# Designing a minibinder for a GrpB family protein

The target is a GrpB family protein from the Terrabacteria group.

Target sequence: MAIEPYSERWARDFARLARRLRSVLGEHALRIDHIGSTAVPGLAAKDRIDVQVAVADLADANPLGGAGFVELGPVEDHRPPGSDTGSDDWQKRFFQTDEGERRGNVHVRVEGRANHRYALLFRDYLREHSAAAAAYAELKRRLAAELRDVRRYAEVKDPACDLIMVAAEEWAAATAWRPGPSDG

Starting binder: RLFSKEDFLSMFKLLMQAGNYEKAKIIKEVLINNFGMSDEDVEAFASSDSEDDEEEYEEAINEFFDDLFGAF

Predicted starting complex, target first:
């Protein structure tokens, strides 16, 4: 899947997926947010929509399976180096839109856990730091073009995201950052 | 792109051959829980002779884990 220039349609595609998720989950979806590179205006990305749904309990995502979303799992998020072994902070449920539909990845995370925070802070940091976003886009292009073992793309990209998050956490502390209102 | 059971089996085998046991474990859980395989059958497939599909499944591994982890 190639890296494409930023498309204004990505926000509209998110909004459509978010309405579908809200109609299925109702109040169990404490937040529905556009995350990932397609949520950062001007950032080149793969043409897929990443959505985060925040819940009080992962079981609250149960209705998605009956609503045409395909669950894969059990799975966990990447654990940044130095993360507490055995922590629940990296647990999630992962769903994809069905075959033939607009490609969407749905990450269900418990509100307030580190993985929930990670996704929102990463997005908000890059939205506010265009030089960092541009450098990250170039890194992704270089990885996609230059990496001899393409299966290692995500493995090499994970540490780069962790490095960005060091700066993002400092920015969050300096600005008393909080997530804005739910996108969906 | 939804991956088939056969795709996940080939990805599992390739990850085991590469010594990437953490990612191989994730794929094995999918094979067990989404496709109803036993742990024994998944492991037996990994021990079979290698096929010359490495490039196709290297890209599949990258795509799957980028989807899974890569909200980024």
């Amino acid at each position: 899947m190639a890296i494409e220039p930023y498309s204004e349609r990505w926000a509209r595609d998110f909004a459509r997926l978010a309405r579908r998720l809200r109609s299925v989950l109702g109040e169990h979806a404490l937040r529905i947010d556009h995350i990932g590179s397609t949520a950062v205006p001007g950032l080149a990305a793969k043409d897929r929509i990443d959505v985060q749904v925040a819940v009080a309990d992962l079981a609250d995502a149960n209705p998605l399976g009956g609503a045409g979303f395909v669950e894969l799992g059990p799975v966990e998020d990447h654990r940044p180096p130095g993360s507490d072994t055995g922590s629940d902070d990296w647990q999630k449920r992962f769903f994809q839109t069905d075959e033939g539909e607009r490609r969407g990845n749905v990450h269900v995370r418990v509100e307030g856990r580190a993985n929930h925070r990670y996704a929102l802070l990463f997005r908000d940091y890059l939205r506010e730091h265009s030089a960092a976003a541009a450098a990250y886009a170039e890194l992704k292009r270089r990885l996609a073009a230059e990496l001899r073992d393409v299966r290692r793309y995500a493995e090499v990209k994970d540490p780069a995201c962790d490095l960005i998050m060091v700066a993002a956490e400092e920015w969050a502390a300096a600005t008393a950052w909080r997530p804005g209102p739910s996108d969906g | 792109r939804l991956f088939s059971k056969e795709d996940f089996l080939s990805m599992f085998k390739l990850l085991m051959q590469a010594g990437n046991y953490e990612k191989a474990k994730i794929i094995k859980e999918v094979l067990i829980n989404n496709f109803g395989m036993s742990d024994e059958d998944v492991e037996a497939f990994a021990s079979s002779d290698s096929e010359d599909d490495e490039e196709e499944y290297e890209e599949a591994i990258n795509e799957f884990f980028d989807d899974l982890f890569g909200a980024f």

All structures and binding outcomes here are computed, not measured.

## 1. L2K+V30A

Problem: Is L2K+V30A likely to strengthen predicted binding?

Solution: No, it probably weakens it greatly, so the starting binder remains the parent sequence. Near the N-terminus, L2 lies against target Q96, D98 and E99; lysine keeps only E99 and loses the backbone hydrogen bond to it. In helix 2, beside the smaller A30, binder N33 and N34 lose contacts with target G73 and L72.

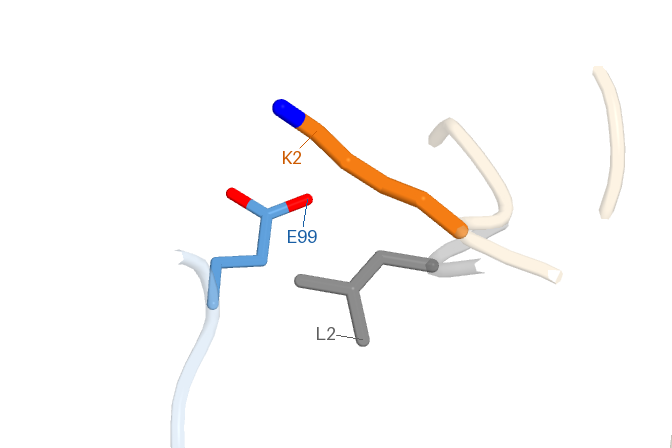
L2K near target E99, with the old binder overlaid on the new pose: old side chain gray, new orange, target blue. Here and below, any dashes link polar atoms that lie close in one sampled model; the text goes by what most predictions agree on, which may be fewer bonds.

## 2. F65Y+D67S

Problem: Can F65Y+D67S be regarded as beneficial?

Solution: No, it is predicted to be detrimental. In helix 4, D67 forms salt bridges with target R48 and R103. Neutral serine offers only hydrogen bonds, a plausible cost. Position 65 loses its faint touch on target A154.

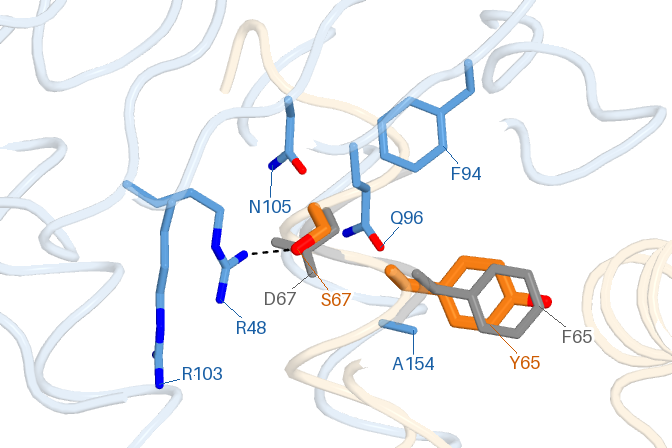
D67S and F65Y with target R48, R103, N105 and A154.

## 3. E58W+A71G

Problem: Would swapping the parent sequence for E58W+A71G improve modelled binding?

Solution: Yes, an improvement is predicted, and this mutant becomes the parent sequence. In helix 4, tryptophan removes a negative charge near target D149 and lays its ring against V150 and R151; either effect could help. In the tail, G71 shifts a backbone hydrogen bond from target G36 to S37.

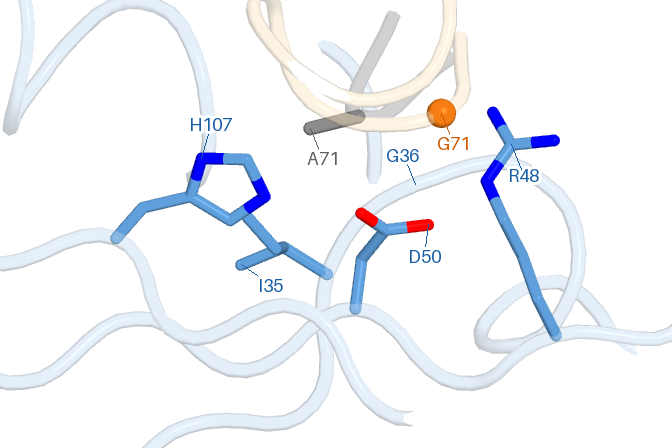
A71G with target I35, G36 and D50.

## 4. W58E+D67Y

Problem: Does W58E+D67Y leave computed binding better or worse?

Solution: Much worse, by prediction. E58 loses contact with target R151. Y67 still rests on target R48 and N105, but without aspartate's salt bridge and hydrogen bond.

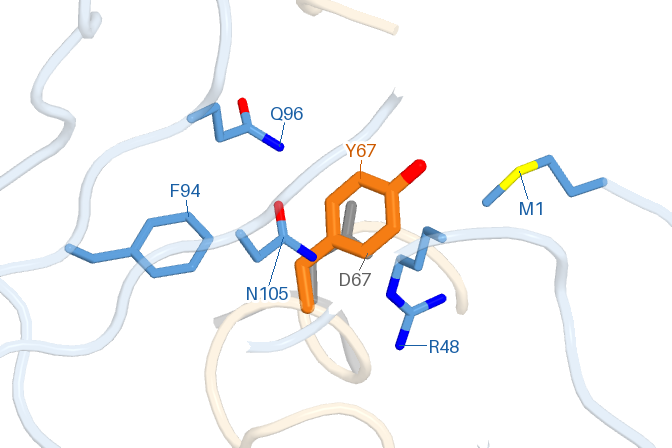
D67Y with target R48 and N105.

## 5. V30T+W58Q

Problem: With V30T+W58Q, is the binder expected to become less sticky?

Solution: Yes, far less sticky in the model. Glutamine loses target V150. With polar T30, binder N33 and N34 lose contacts along target L72, G73 and P74. Both sites may prefer nonpolar surface.

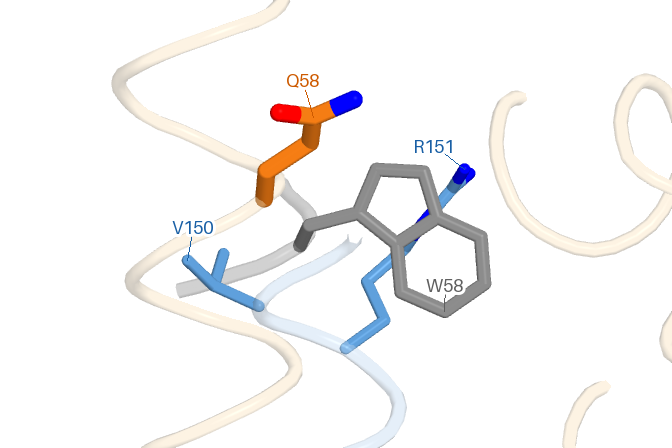
W58Q with target V150 and R151.

## 6. D66Y+G70I

Problem: Is the D66Y+G70I mutant predicted to bind worse?

Solution: Yes, it is expected to bind far worse. Tyrosine erases the salt bridges from helix 4 to target K46, R48 and K157. In the tail, I70 reaches target Y118, A119 and F122, possibly crowding binder F72, which loses A119.

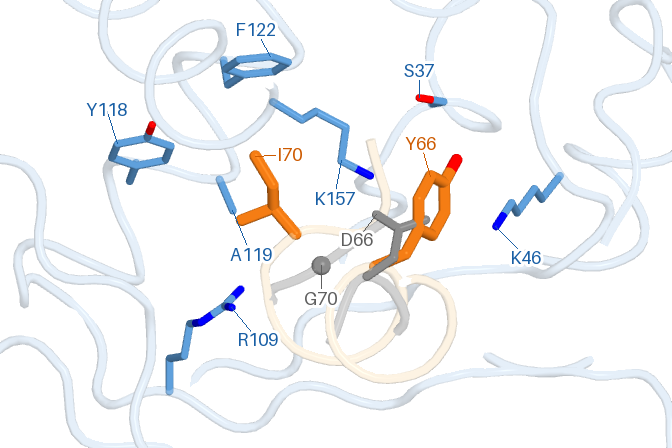
G70I and D66Y with target K46, Y118, A119, F122 and K157.

## 7. V30A+D67K

Problem: Is V30A+D67K likely to strengthen modelled binding?

Solution: No, it probably weakens it sharply. The complex cannot be modelled reliably, so the new contacts are unknown. Repulsion is plausible, since lysine replaces an acid paired with target R48.

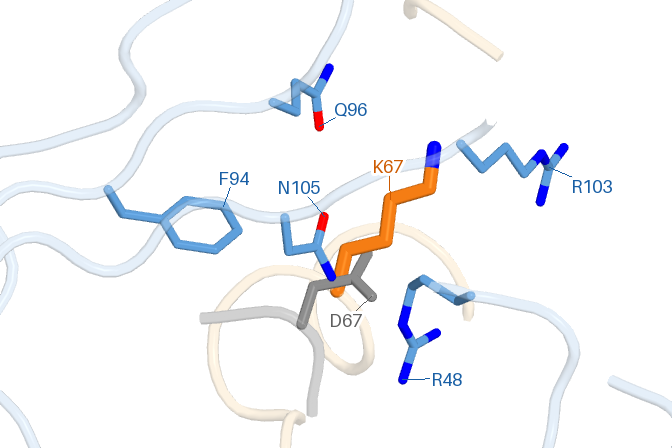
D67K with target R48, R103 and N105.

## 8. R1H+E29A+F69L

Problem: Is R1H+E29A+F69L expected to benefit target engagement?

Solution: No, the prediction is unfavorable. H1 still grazes target R103, A29 in helix 2 keeps target P74, and L69 in helix 4 keeps target D77 and H78. Binder L2 loses a hydrogen bond and D66 a salt bridge, but no cause stands out.

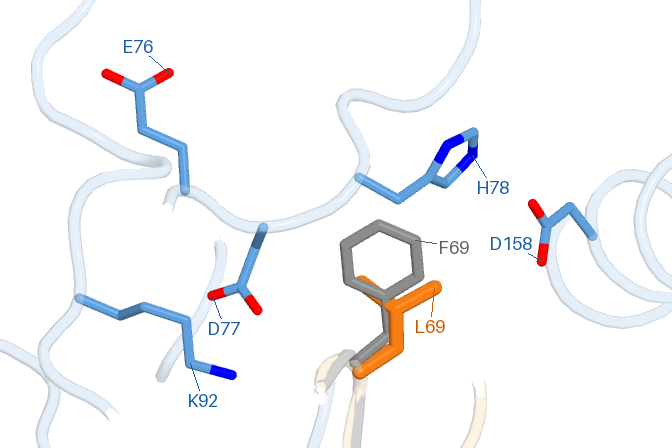
F69L with target D77 and H78.

## 9. W58Q+E63D

Problem: Would adopting W58Q+E63D improve computed binding?

Solution: No, a setback is predicted. D63 in helix 4 gains salt bridges to target K46 and R48, but Q58 trades target R151 for R148, and helix 2 loses contacts with target G73 and P74. Losing the indole ring may outweigh the new charge pairs.

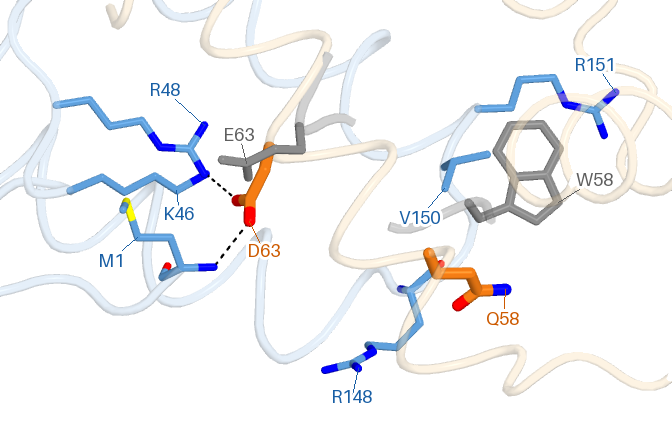
E63D and W58Q with target K46, R48, R148, V150 and R151.

## 10. G70H+G71Y

Problem: Is predicted binding better or worse with G70H+G71Y?

Solution: Worse, in the model. H70 meets target D50, and Y71 meets target D77 and Y118. However, the backbone bond to target S37 disappears, and binder F72 loses target Y118 and A119. The tail may need small residues to seat F72.

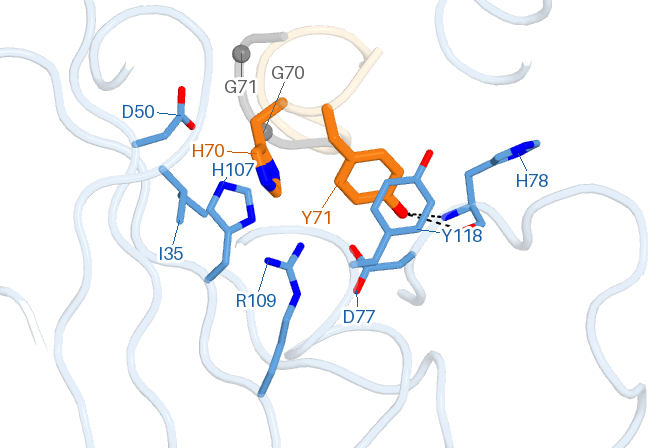
G71Y and G70H with target D50, D77 and Y118, the old binder overlaid on the new pose.

## 11. F64L+L68E

Problem: Is F64L+L68E expected to make the binder less sticky?

Solution: Yes, much less by prediction, and no dependable pose emerges. In the parent's helix 4, F64 covers target L72, while L68 sits against target V75 and F94. Glutamate would probably suit that greasy surface poorly.

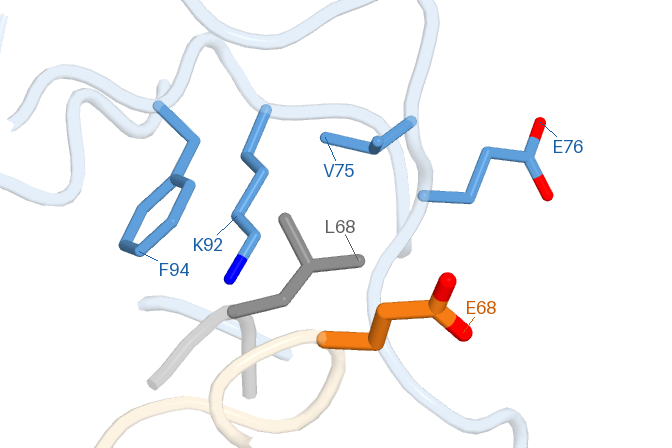
L68E with target V75, K92 and F94.

## 12. E29N+F69N

Problem: Is the E29N+F69N mutant expected to bind worse?

Solution: No, about equally in the model, and the parent sequence stays. N29 keeps target P74, while N69 leaves target D77 and only brushes H78. The ring at 69 seems dispensable here, though new contacts from binder V30, L68 and G71 may compensate.

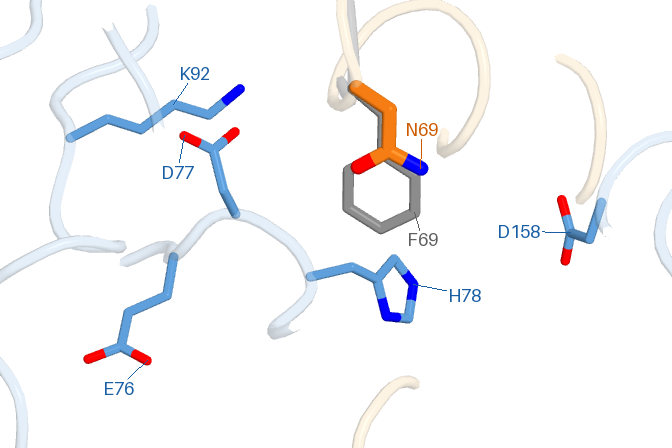
F69N with target D77, H78 and K92.

## 13. R1H+V30I

Problem: Is R1H+V30I likely to strengthen predicted binding?

Solution: Yes, likely, and it becomes the parent sequence. Like arginine, H1 only skims target E99 and R103. Isoleucine's extra carbon turns a glancing touch on target L72 into steady hydrophobic packing, the likelier source of the gain.

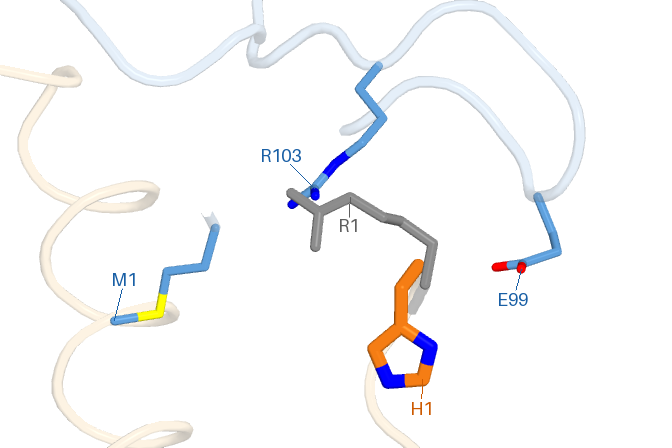
R1H with target M1, E99 and R103.

## 14. K25D+W58D

Problem: Can K25D+W58D be considered beneficial?

Solution: No, it is computed to be harmful. Position 25 in helix 2 has no lasting target contact either way. D58 pairs with target R151 but puts negative charge back near D149, and binder N62 loses its hydrogen bond to target V150.

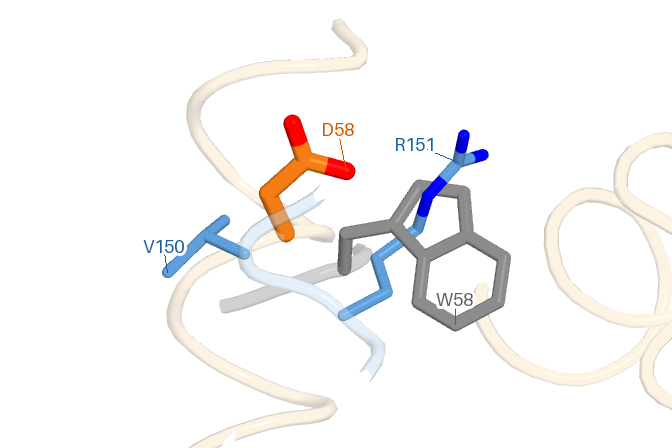
W58D with target V150 and R151.

## 15. A18S+E54K

Problem: Would switching to A18S+E54K improve modelled binding?

Solution: No, the move is predicted to be lateral, so the parent sequence stays. Neither position, in helices 1 and 4 respectively, engages the target before or after. Binder E63 loses its salt bridge to target R48 without evident cost.

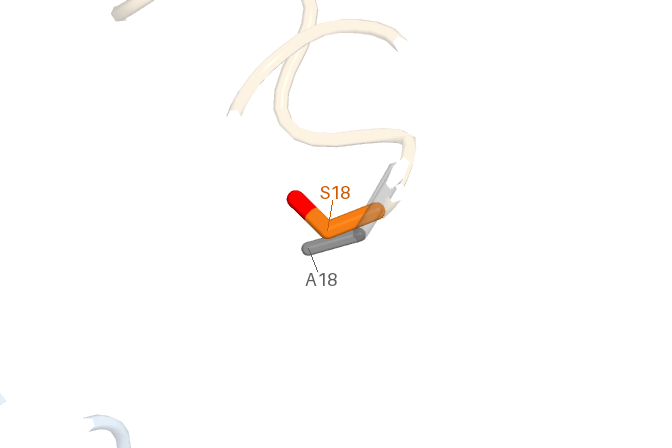
A18S, with no target residue close enough to draw.

## 16. S10F+E29N+D52Y

Problem: Does S10F+E29N+D52Y leave computed binding better or worse?

Solution: Better, by prediction, and this mutant becomes the parent sequence. N29 adds a hydrogen bond to the backbone of target P74. Binder I26 gains target V75, and D66 gains target Y153 while losing R48. F10 in helix 1 and Y52 in a loop make no steady target contact. E29N also appears in a neutral mutant, so credit is uncertain.

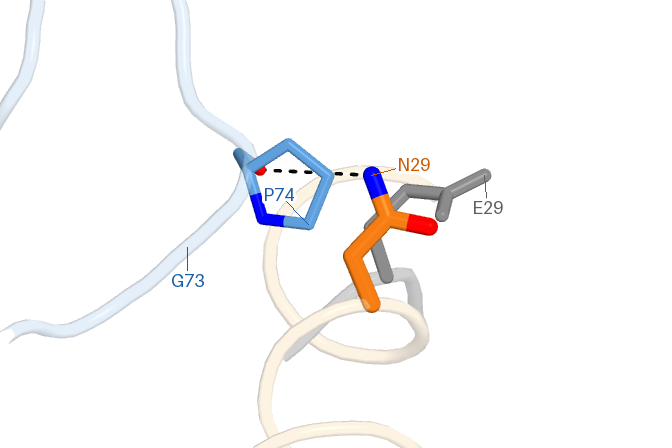
E29N with target G73 and P74.

## 17. L2A+D67A+F72E

Problem: With L2A+D67A+F72E, is the binder expected to be less sticky?

Solution: Yes, that is the prediction. A2 gives up a faint contact with target Q96. A67 forfeits the salt bridge to target R48 and the hydrogen bond to N105. At the C-terminus, E72 adds a backbone bond to target K140 but loses A119, bringing charge to a patch that probably prefers a ring.

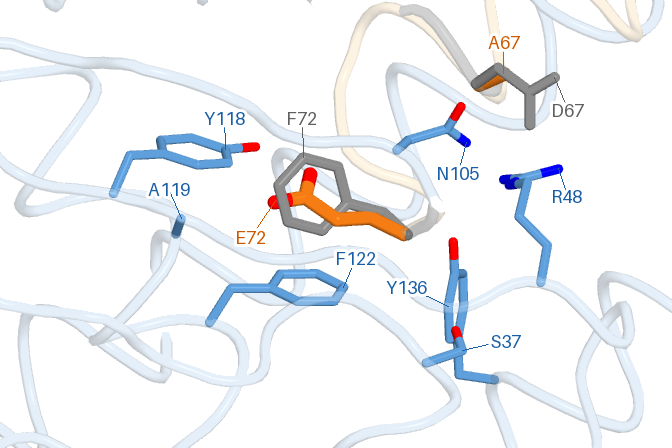
F72E and D67A with target R48, N105, Y118, A119 and F122.

## 18. I26S+E63R+G70I

Problem: Is I26S+E63R+G70I predicted to bind worse?

Solution: Yes, its computed binding is worse. S26 in helix 2 still touches target V75, but R63 cannot keep the salt bridges to target R48 and R103. I70 again reaches target Y118, A119 and F122, while binder F64 loses target L72 and D67 loses target N105.

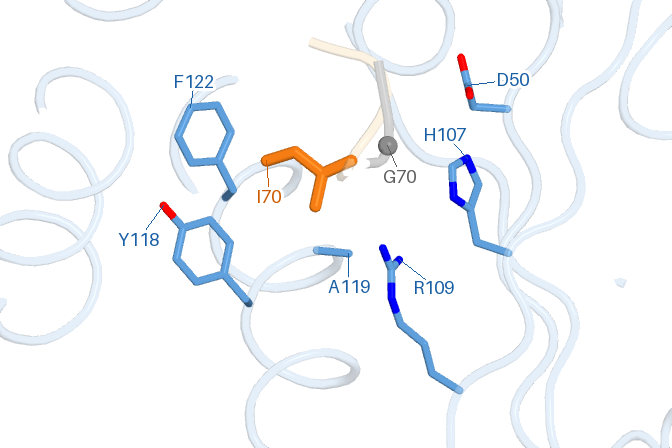
G70I with target Y118, A119 and F122.

## What this target wants

The best design comes from mutant 16 and carries R1H+S10F+E29N+V30I+D52Y+E58W+A71G. It is predicted to bind far better than the starting binder, with a confidently modelled interface.

Final binder: HLFSKEDFLFMFKLLMQAGNYEKAKIIKNILINNFGMSDEDVEAFASSDSEYDEEEYWEAINEFFDDLFGGF

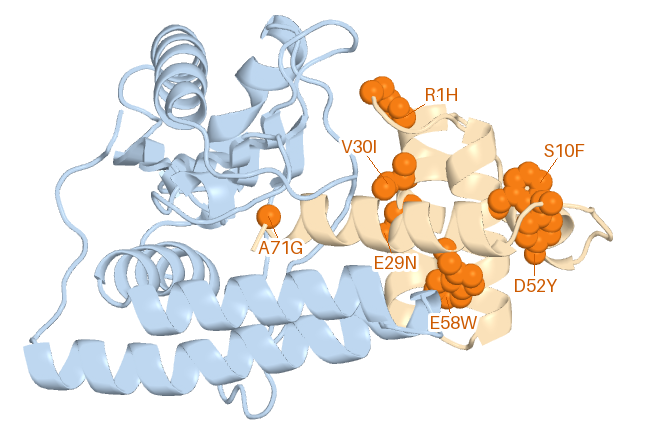
The final complex, target pale blue and binder pale orange, with changed side chains as orange spheres.

Every mutant combines changes, so preferences at single positions are inferences.

The predictions favor acids at binder 63, 66 and 67, facing target K46, R48, R103 and K157. Every mutant replacing D67 ranks lower. They also favor hydrophobic side chains at four sites: binder I30 and F64 on target L72, L68 on target V75 and F94, W58 on target V150 and R151, and F72 on target Y118, A119 and F122.

Binder asparagines 29, 33, 34 and 62 supply hydrogen bonds to the target backbone, and glycines at 70 and 71 appear to suit the tail. Positions 18, 54 and perhaps 69 look tolerant.

The predictions argue against losing the acids or reversing their charge, an acid or glutamine at 58, alanine or threonine at 30, charge at 68 or 72, and bulk at 70 or 71.